Nanobody design against linear gramicidin synthase subunit D

The target is Streptomyces linear gramicidin synthase subunit D, possibly a single domain of it: MESEMLALVARIWRDVLAVETIEPTDDFFELGGHSLLGSQVLARLGKETGARLSLRLFAECPTLESFAHAVDAEVRAGRR

The starting nanobody is: QVQLQESGGGLVQAGGSLRLSCAKSGRPLRIIEMGWFRQAPGKEREFVAAITWSGGITNYADSVKGRFTILRDKGMNTAYLQMNSLEPEDTAVYYCAAMGIGEDEDEDGEFWGQGTQVTVSS

The predicted pose of the binder on its target:
Amino acid sequence: MESEMLALVARIWRDVLAVETIEPTDDFFELGGHSLLGSQVLARLGKETGARLSLRLFAECPTLESFAHAVDAEVRAGRR
Amino acid sequence: QVQLQESGGGLVQAGGSLRLSCAKSGRPLRIIEMGWFRQAPGKEREFVAAITWSGGITNYADSVKGRFTILRDKGMNTAYLQMNSLEPEDTAVYYCAAMGIGEDEDEDGEFWGQGTQVTVSS
Repeated sequence: MESEMLALVARIWRDVLAVETIEPTDDFFELGGHSLLGSQVLARLGKETGARLSLRLFAECPTLESFAHAVDAEVRAGRR
Repeated sequence: QVQLQESGGGLVQAGGSLRLSCAKSGRPLRIIEMGWFRQAPGKEREFVAAITWSGGITNYADSVKGRFTILRDKGMNTAYLQMNSLEPEDTAVYYCAAMGIGEDEDEDGEFWGQGTQVTVSS
């Protein structure tokens, strides 16, 4: 996983969740996340990365590091 | 189709209690989270409370902490909002919302009920 991707995702989570600090093992929902905030995160990341990102990411990868890893994999794979 | 049906709203005096219910019906959906939002006339919709389906993690708006409790019954696909010590400022239409995923990605989404009116009189 690219360190640039982790930093990007962390910045977006901090902004959307309005938290000052976040650790790689922190869970989106434990930090106060909910459905509307999750949608905002996906929209910002879609705009920044060009990837099609799904709500499934939060279901399967709710921690910062797992989420960032999944986003990186989607971006690197590129849809064919 | 996924439908969310709210019930339990009504008129109550300040200091009173109400319990809202939201039942999911329609096509299969893996519920990730259910919650409640509210909107008073002329105001923006605001977050009230949410609970994750698997882990039961709860979040509340500061304005309702200690007075409202969100609960879930996974077997009934139903969320409840117990509202105690109601104040006139709690008057609003309360909307149930669910985040869920389906069999295909195009079935994923955020789903909303039609809303139920809660009116708290002084």

The site spans helical target residues, including F29, S35, L36, S39, L55 and R56, and loop residues such as G32, H34 and S54. The binder covers target F29 with CDR2 and M99, meets H34 and L36 with framework aromatics, and runs CDR3 past R56. Numbering is sequential along each chain and follows no antibody scheme.

Every structure and outcome here is computed, and none is measured. Each candidate is built on and compared with the incumbent, the best design so far, initially the starting nanobody. All mutations are in the binder.

Candidate 1. I101D, G109F and E110K, all in CDR3, come out far behind in the prediction. No reliable pose emerges. In the incumbent, I101 rests on target R56, G109 grazes L55, and E110 hydrogen-bonds to S39. New charges or added bulk could each be responsible.

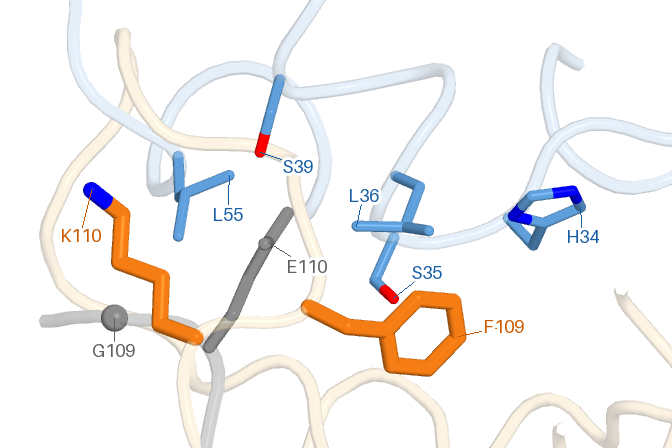
E110K and G109F laid onto the earlier pose near target S35, L36, S39 and L55, with old side chains gray, new ones orange and target residues blue. These views use one predicted model apiece and draw its polar contacts as dashes; some don't hold up in repeat predictions, and the text doesn't count them.

Candidate 2. E33F in CDR1 and A50L in CDR2 come out behind in the prediction. F33 reaches target F29 but gives up the glutamate's contact with H34 and hydrogen bond to the S35 backbone. L50 presses more fully on H34. The extra hydrophobic packing apparently does not repay what is lost.

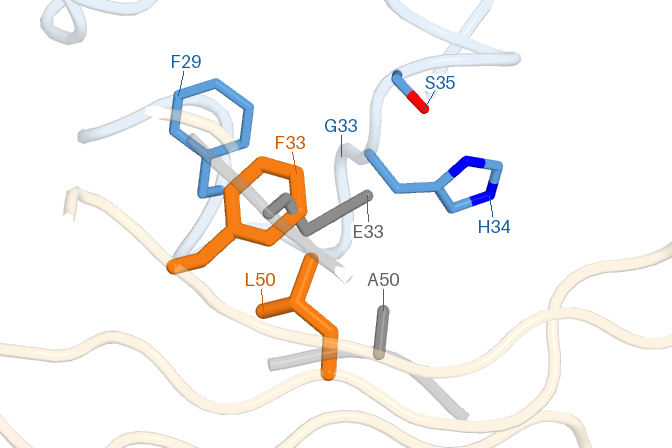
E33F and A50L beside target F29, G33, H34 and S35.

Candidate 3. With I57N in CDR2 and E105Y and E110A in CDR3, the design falls far behind in the prediction. Its placement is uncertain. The original residues touch target F29 and E30, R56, and S35, L36 and S39 respectively, so three parts of the interface change at once.

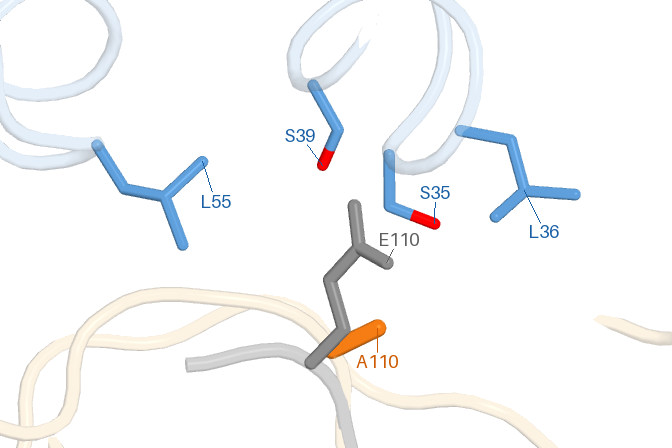
E110A laid onto the earlier pose near target S35, L36, S39 and L55.

Candidate 4. The CDR2 pair T52N and N59S ends up far behind in the prediction, without a dependable pose. T52 lies against target F29, and N59 hydrogen-bonds to that residue's backbone. Serine may be too short for the bond and asparagine too polar for the ring, but the effects are not separated.

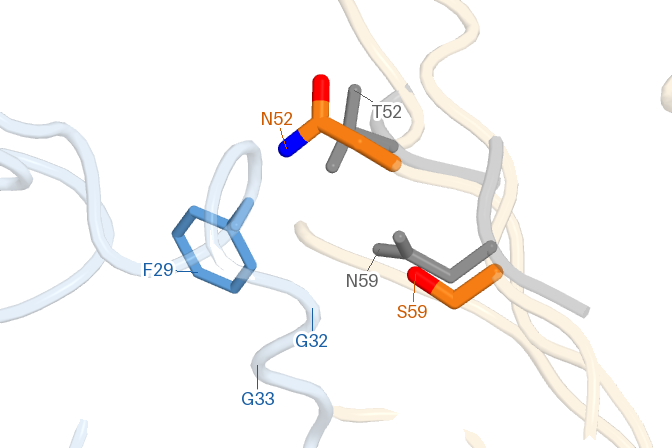
N59S and T52N near target F29, G32 and G33.

Candidate 5. I32L in CDR1 and I57F in CDR2 come out behind in the prediction. L32 keeps the isoleucine's contact with target A59. F57 still touches target E30 but loses F29, suggesting that a flat ring fits here less well than a branched chain.

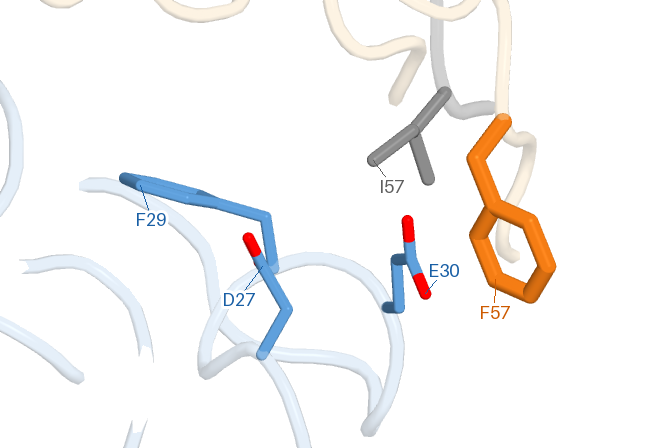
I57F beside target D27, F29 and E30.

Candidate 6. The prediction puts E33H, D108Y and E110L behind. H33 touches target F29 and H34 but drops the bond to the S35 backbone. In CDR3, Y108 stays against target R56 without the aspartate's salt bridge or its hydrogen bond to S54, and L110 loses the bond to S39. These polar losses plausibly add up.

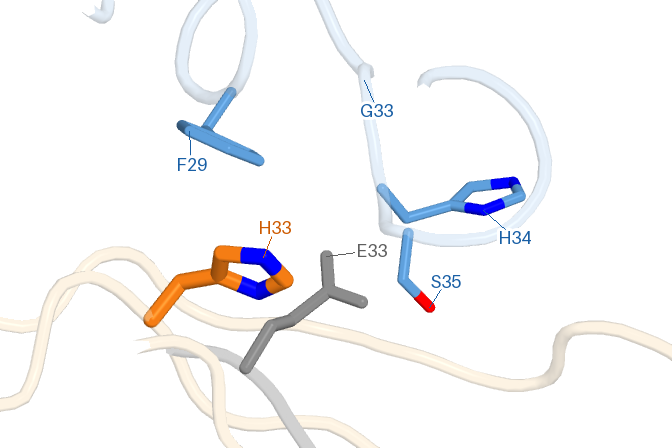
E33H beside target F29, G33, H34 and S35.

Candidate 7. E33K, N59W and I101V together land far behind in the prediction. No pose is trustworthy. The mutations reverse a charge beside target H34, replace the hydrogen-bonding amide at F29 with a large ring, and trim a side chain on R56. The cause cannot be narrowed further.

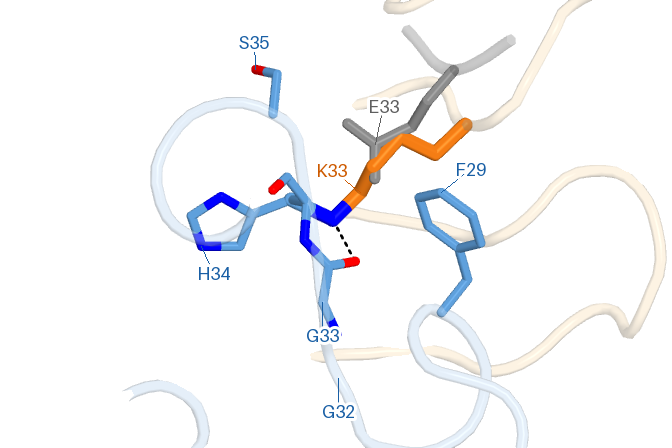
E33K near target F29, G32, G33, H34 and S35.

Candidate 8. E33N with E110L comes out level in the prediction. N33 only brushes target F29, H34 and S35, while L110 keeps the packing on S35 and L36 without bonding to S39. Both glutamates can therefore be replaced, though a gain at one position could mask a loss at the other.

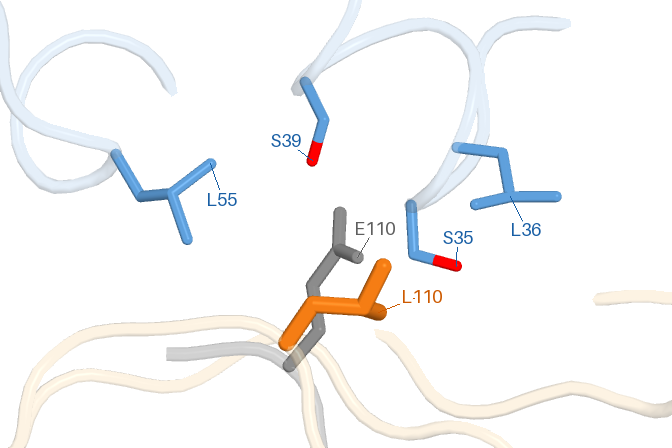
E110L beside target S35, L36, S39 and L55.

Candidate 9. D104N in CDR3 leaves the prediction about even. A backbone hydrogen bond to target R56 fades to a glancing contact, which suggests that neither this bond nor the aspartate's charge matters much here.

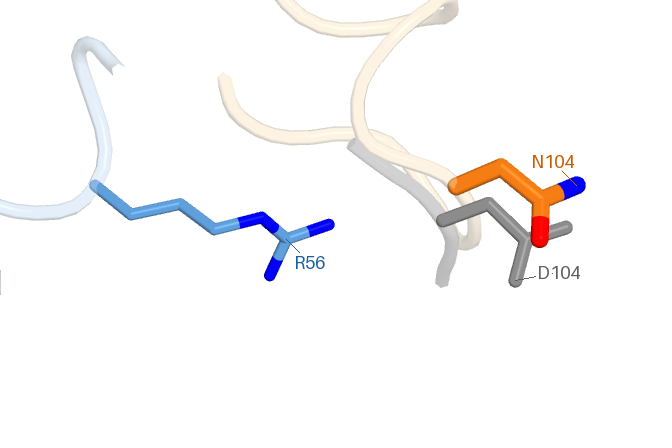
D104N beside target R56.

Candidate 10. R30F, A50V and G109F, one in each CDR, come out far behind in the prediction. The model cannot place this binder with confidence. The original residues only skim target A59, H34 and L55, so lost contacts explain little. Crowding or altered loop shape is possible, and G109F also appears in candidate 1.

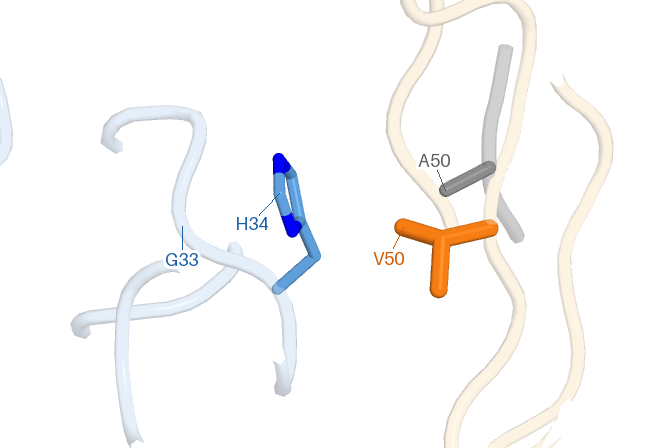
A50V near target G33 and H34.

Candidate 11. N59D and D108E leave the design far behind in the prediction, with no credible pose. The first puts an acid where an amide bonds to the target F29 backbone. The second keeps its charge but lengthens the side chain that engages target S54 and R56. Either could upset hydrogen-bond geometry.

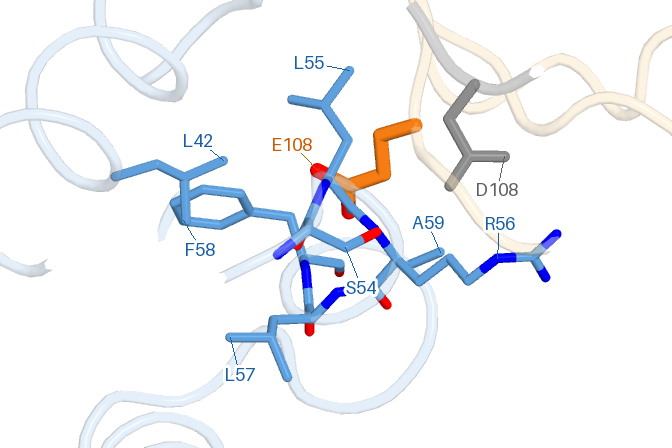
D108E laid onto the earlier pose near target S54, L55 and R56.

Candidate 12. R30I with I57V comes out behind in the prediction. I30 loses the arginine's faint contact with target A59. V57 keeps target E30 but no longer reaches F29, the same loss seen with phenylalanine. Isoleucine's shape seems to suit this spot, although neither replacement is tested alone.

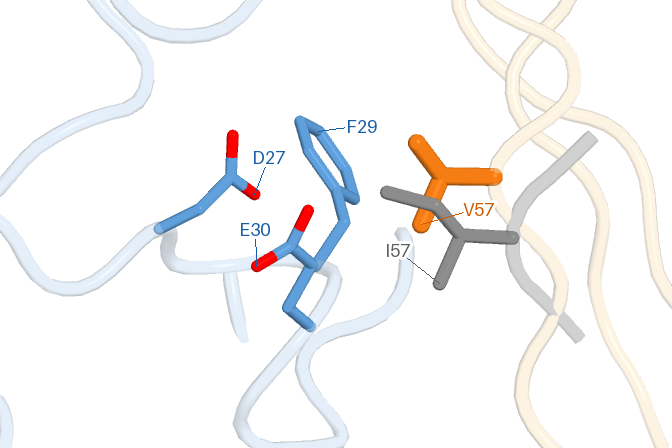
I57V beside target D27, F29 and E30.

Candidate 13. E33Q comes out ahead in the prediction and becomes the incumbent. Q33 keeps target H34, adds packing on F29, and hydrogen-bonds to the backbone of G33 in place of S35. Glutamine has glutamate's reach but is neutral and can donate a hydrogen bond, which probably suits this partly enclosed position.

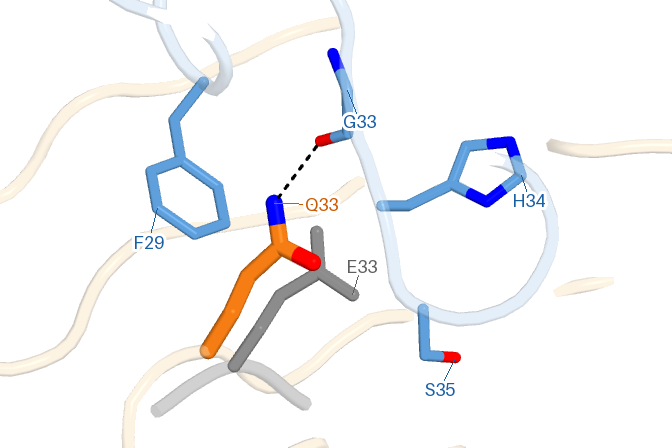
E33Q beside target F29, G33, H34 and S35.

Candidate 14. N59D alone drops the design far behind in the prediction. D59 still touches target G32 but loses the hydrogen bond to the F29 backbone, and binder E110 loses its bond to target S39. Asparagine likely donates to a backbone carbonyl, which charged aspartate cannot do. This mutation could be enough to explain candidate 11.

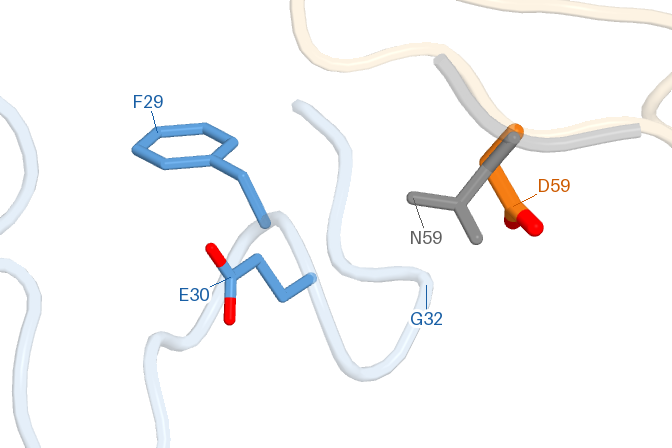
N59D beside target F29, E30 and G32.

Candidate 15. Q33E and E110D come out far behind in the prediction. E33 returns to bonding with the target S35 backbone. D110 keeps the bond to target S39 but neither packs on nor bonds to S35. The reversion undoes the earlier gain, and the size of the drop suggests that shortening residue 110 costs something too.

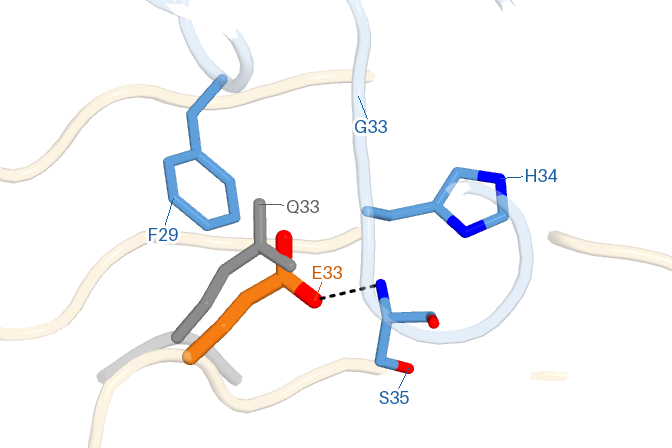
Q33E beside target F29, G33, H34 and S35.

Candidate 16. I101Y and E110F move the design ahead in the prediction, and both are carried forward. Y101 keeps target R56 and adds A59. F110 trades hydrogen bonds to target S35 and S39 for packing across S35, G38, S39 and L55. A ring plausibly fills the space left by the target's glycine and small serines, though the credit is shared. Binder I32 also gains target L55 and F58.

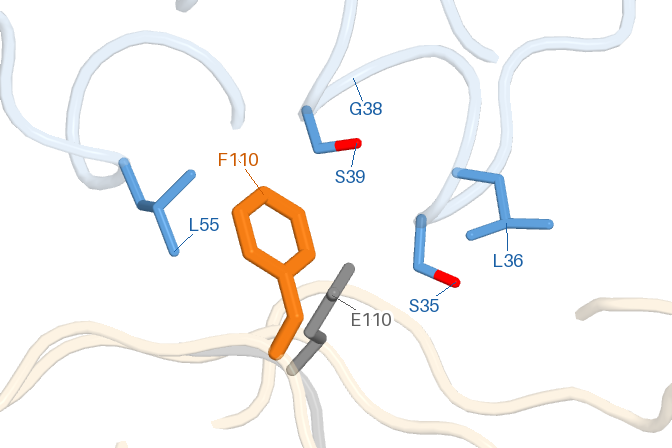
E110F beside target S35, L36, G38, S39 and L55.

Candidate 17. I32G comes out far behind in the prediction. No convincing pose remains. The incumbent's I32 sits against target F29, L55, F58 and A59, so removing its side chain probably leaves a hydrophobic gap and may loosen CDR1.

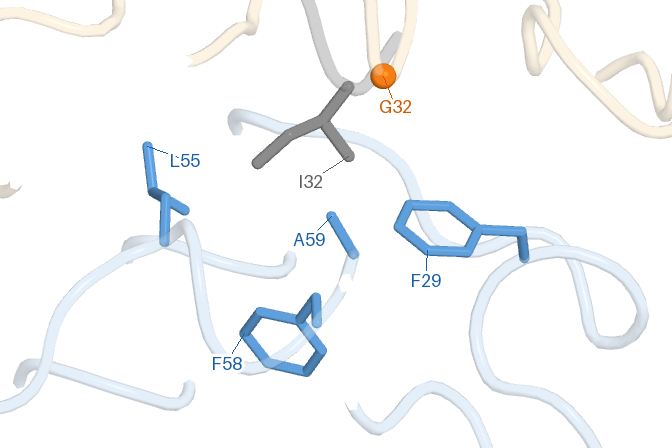
I32G near target F29, L55, F58 and A59.

Candidate 18. G100L, Y101Q and D104N, all in CDR3, come out ahead in the prediction and form the new incumbent. L100 only grazes target L55, as glycine does. Q101 keeps target R56 and exchanges the A59 contact for a hydrogen bond to E60, while N104 restores a backbone bond to R56. These bonds may outweigh binder E105 approaching the like-charged target E74, but no mutation is isolated.

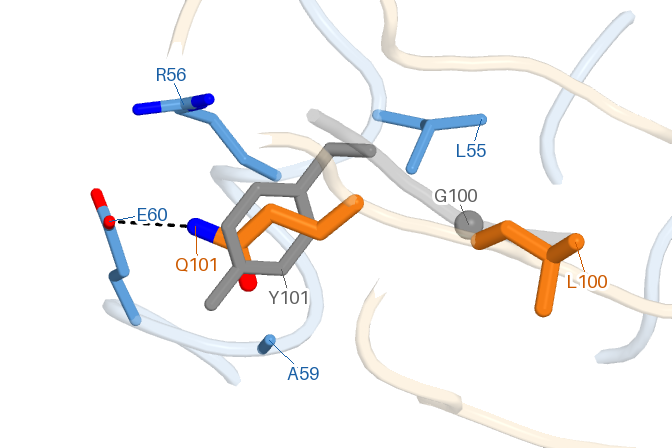
Y101Q and G100L beside target L55, R56, A59 and E60.

Candidate 18 is the best design overall, far ahead of the start in the prediction and with a confidently modelled interface. Relative to the start it carries E33Q, G100L, I101Q, D104N and E110F.

The final sequence is: QVQLQESGGGLVQAGGSLRLSCAKSGRPLRIIQMGWFRQAPGKEREFVAAITWSGGITNYADSVKGRFTILRDKGMNTAYLQMNSLEPEDTAVYYCAAMLQGENEDEDGFFWGQGTQVTVSS

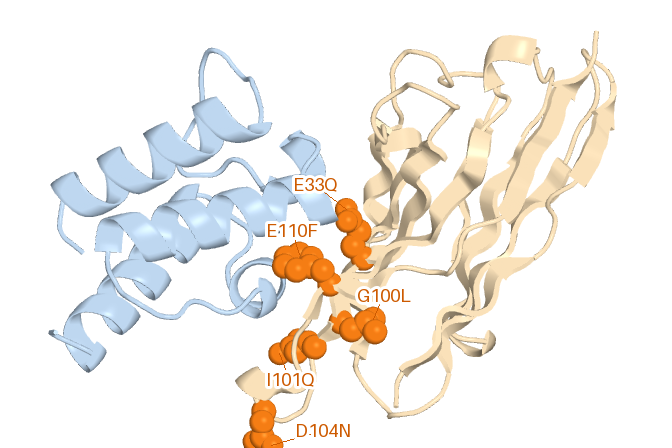
The whole final complex, with the target pale blue, the binder pale orange and side chains that differ from the start as orange spheres.

Against this target, the predictions favor close packing around F29, supplied by binder I32, T52, I57 and M99, with neutral amides at binder positions 33 and 59 bonding to the nearby target backbone. The single mutations support Q33, N59 and a side chain at 32 most directly. Framework F37, F47 and W112 cover target H34 and L36 throughout the start and finish, but are never varied.

In CDR3, the favored design has phenylalanine at 110 over target S35, G38, S39, L42 and L55. It holds target R56 through backbone bonds and a salt bridge from D108, and reaches target E60 with glutamine at 101. These preferences rest on combined mutations and are less certain.

The predictions argue most clearly against aspartate at binder position 59 and glycine at 32. More tentatively, they disfavor rings or lysine at 33, replacing I57 or D108, phenylalanine at 109, and alanine, aspartate or lysine at 110.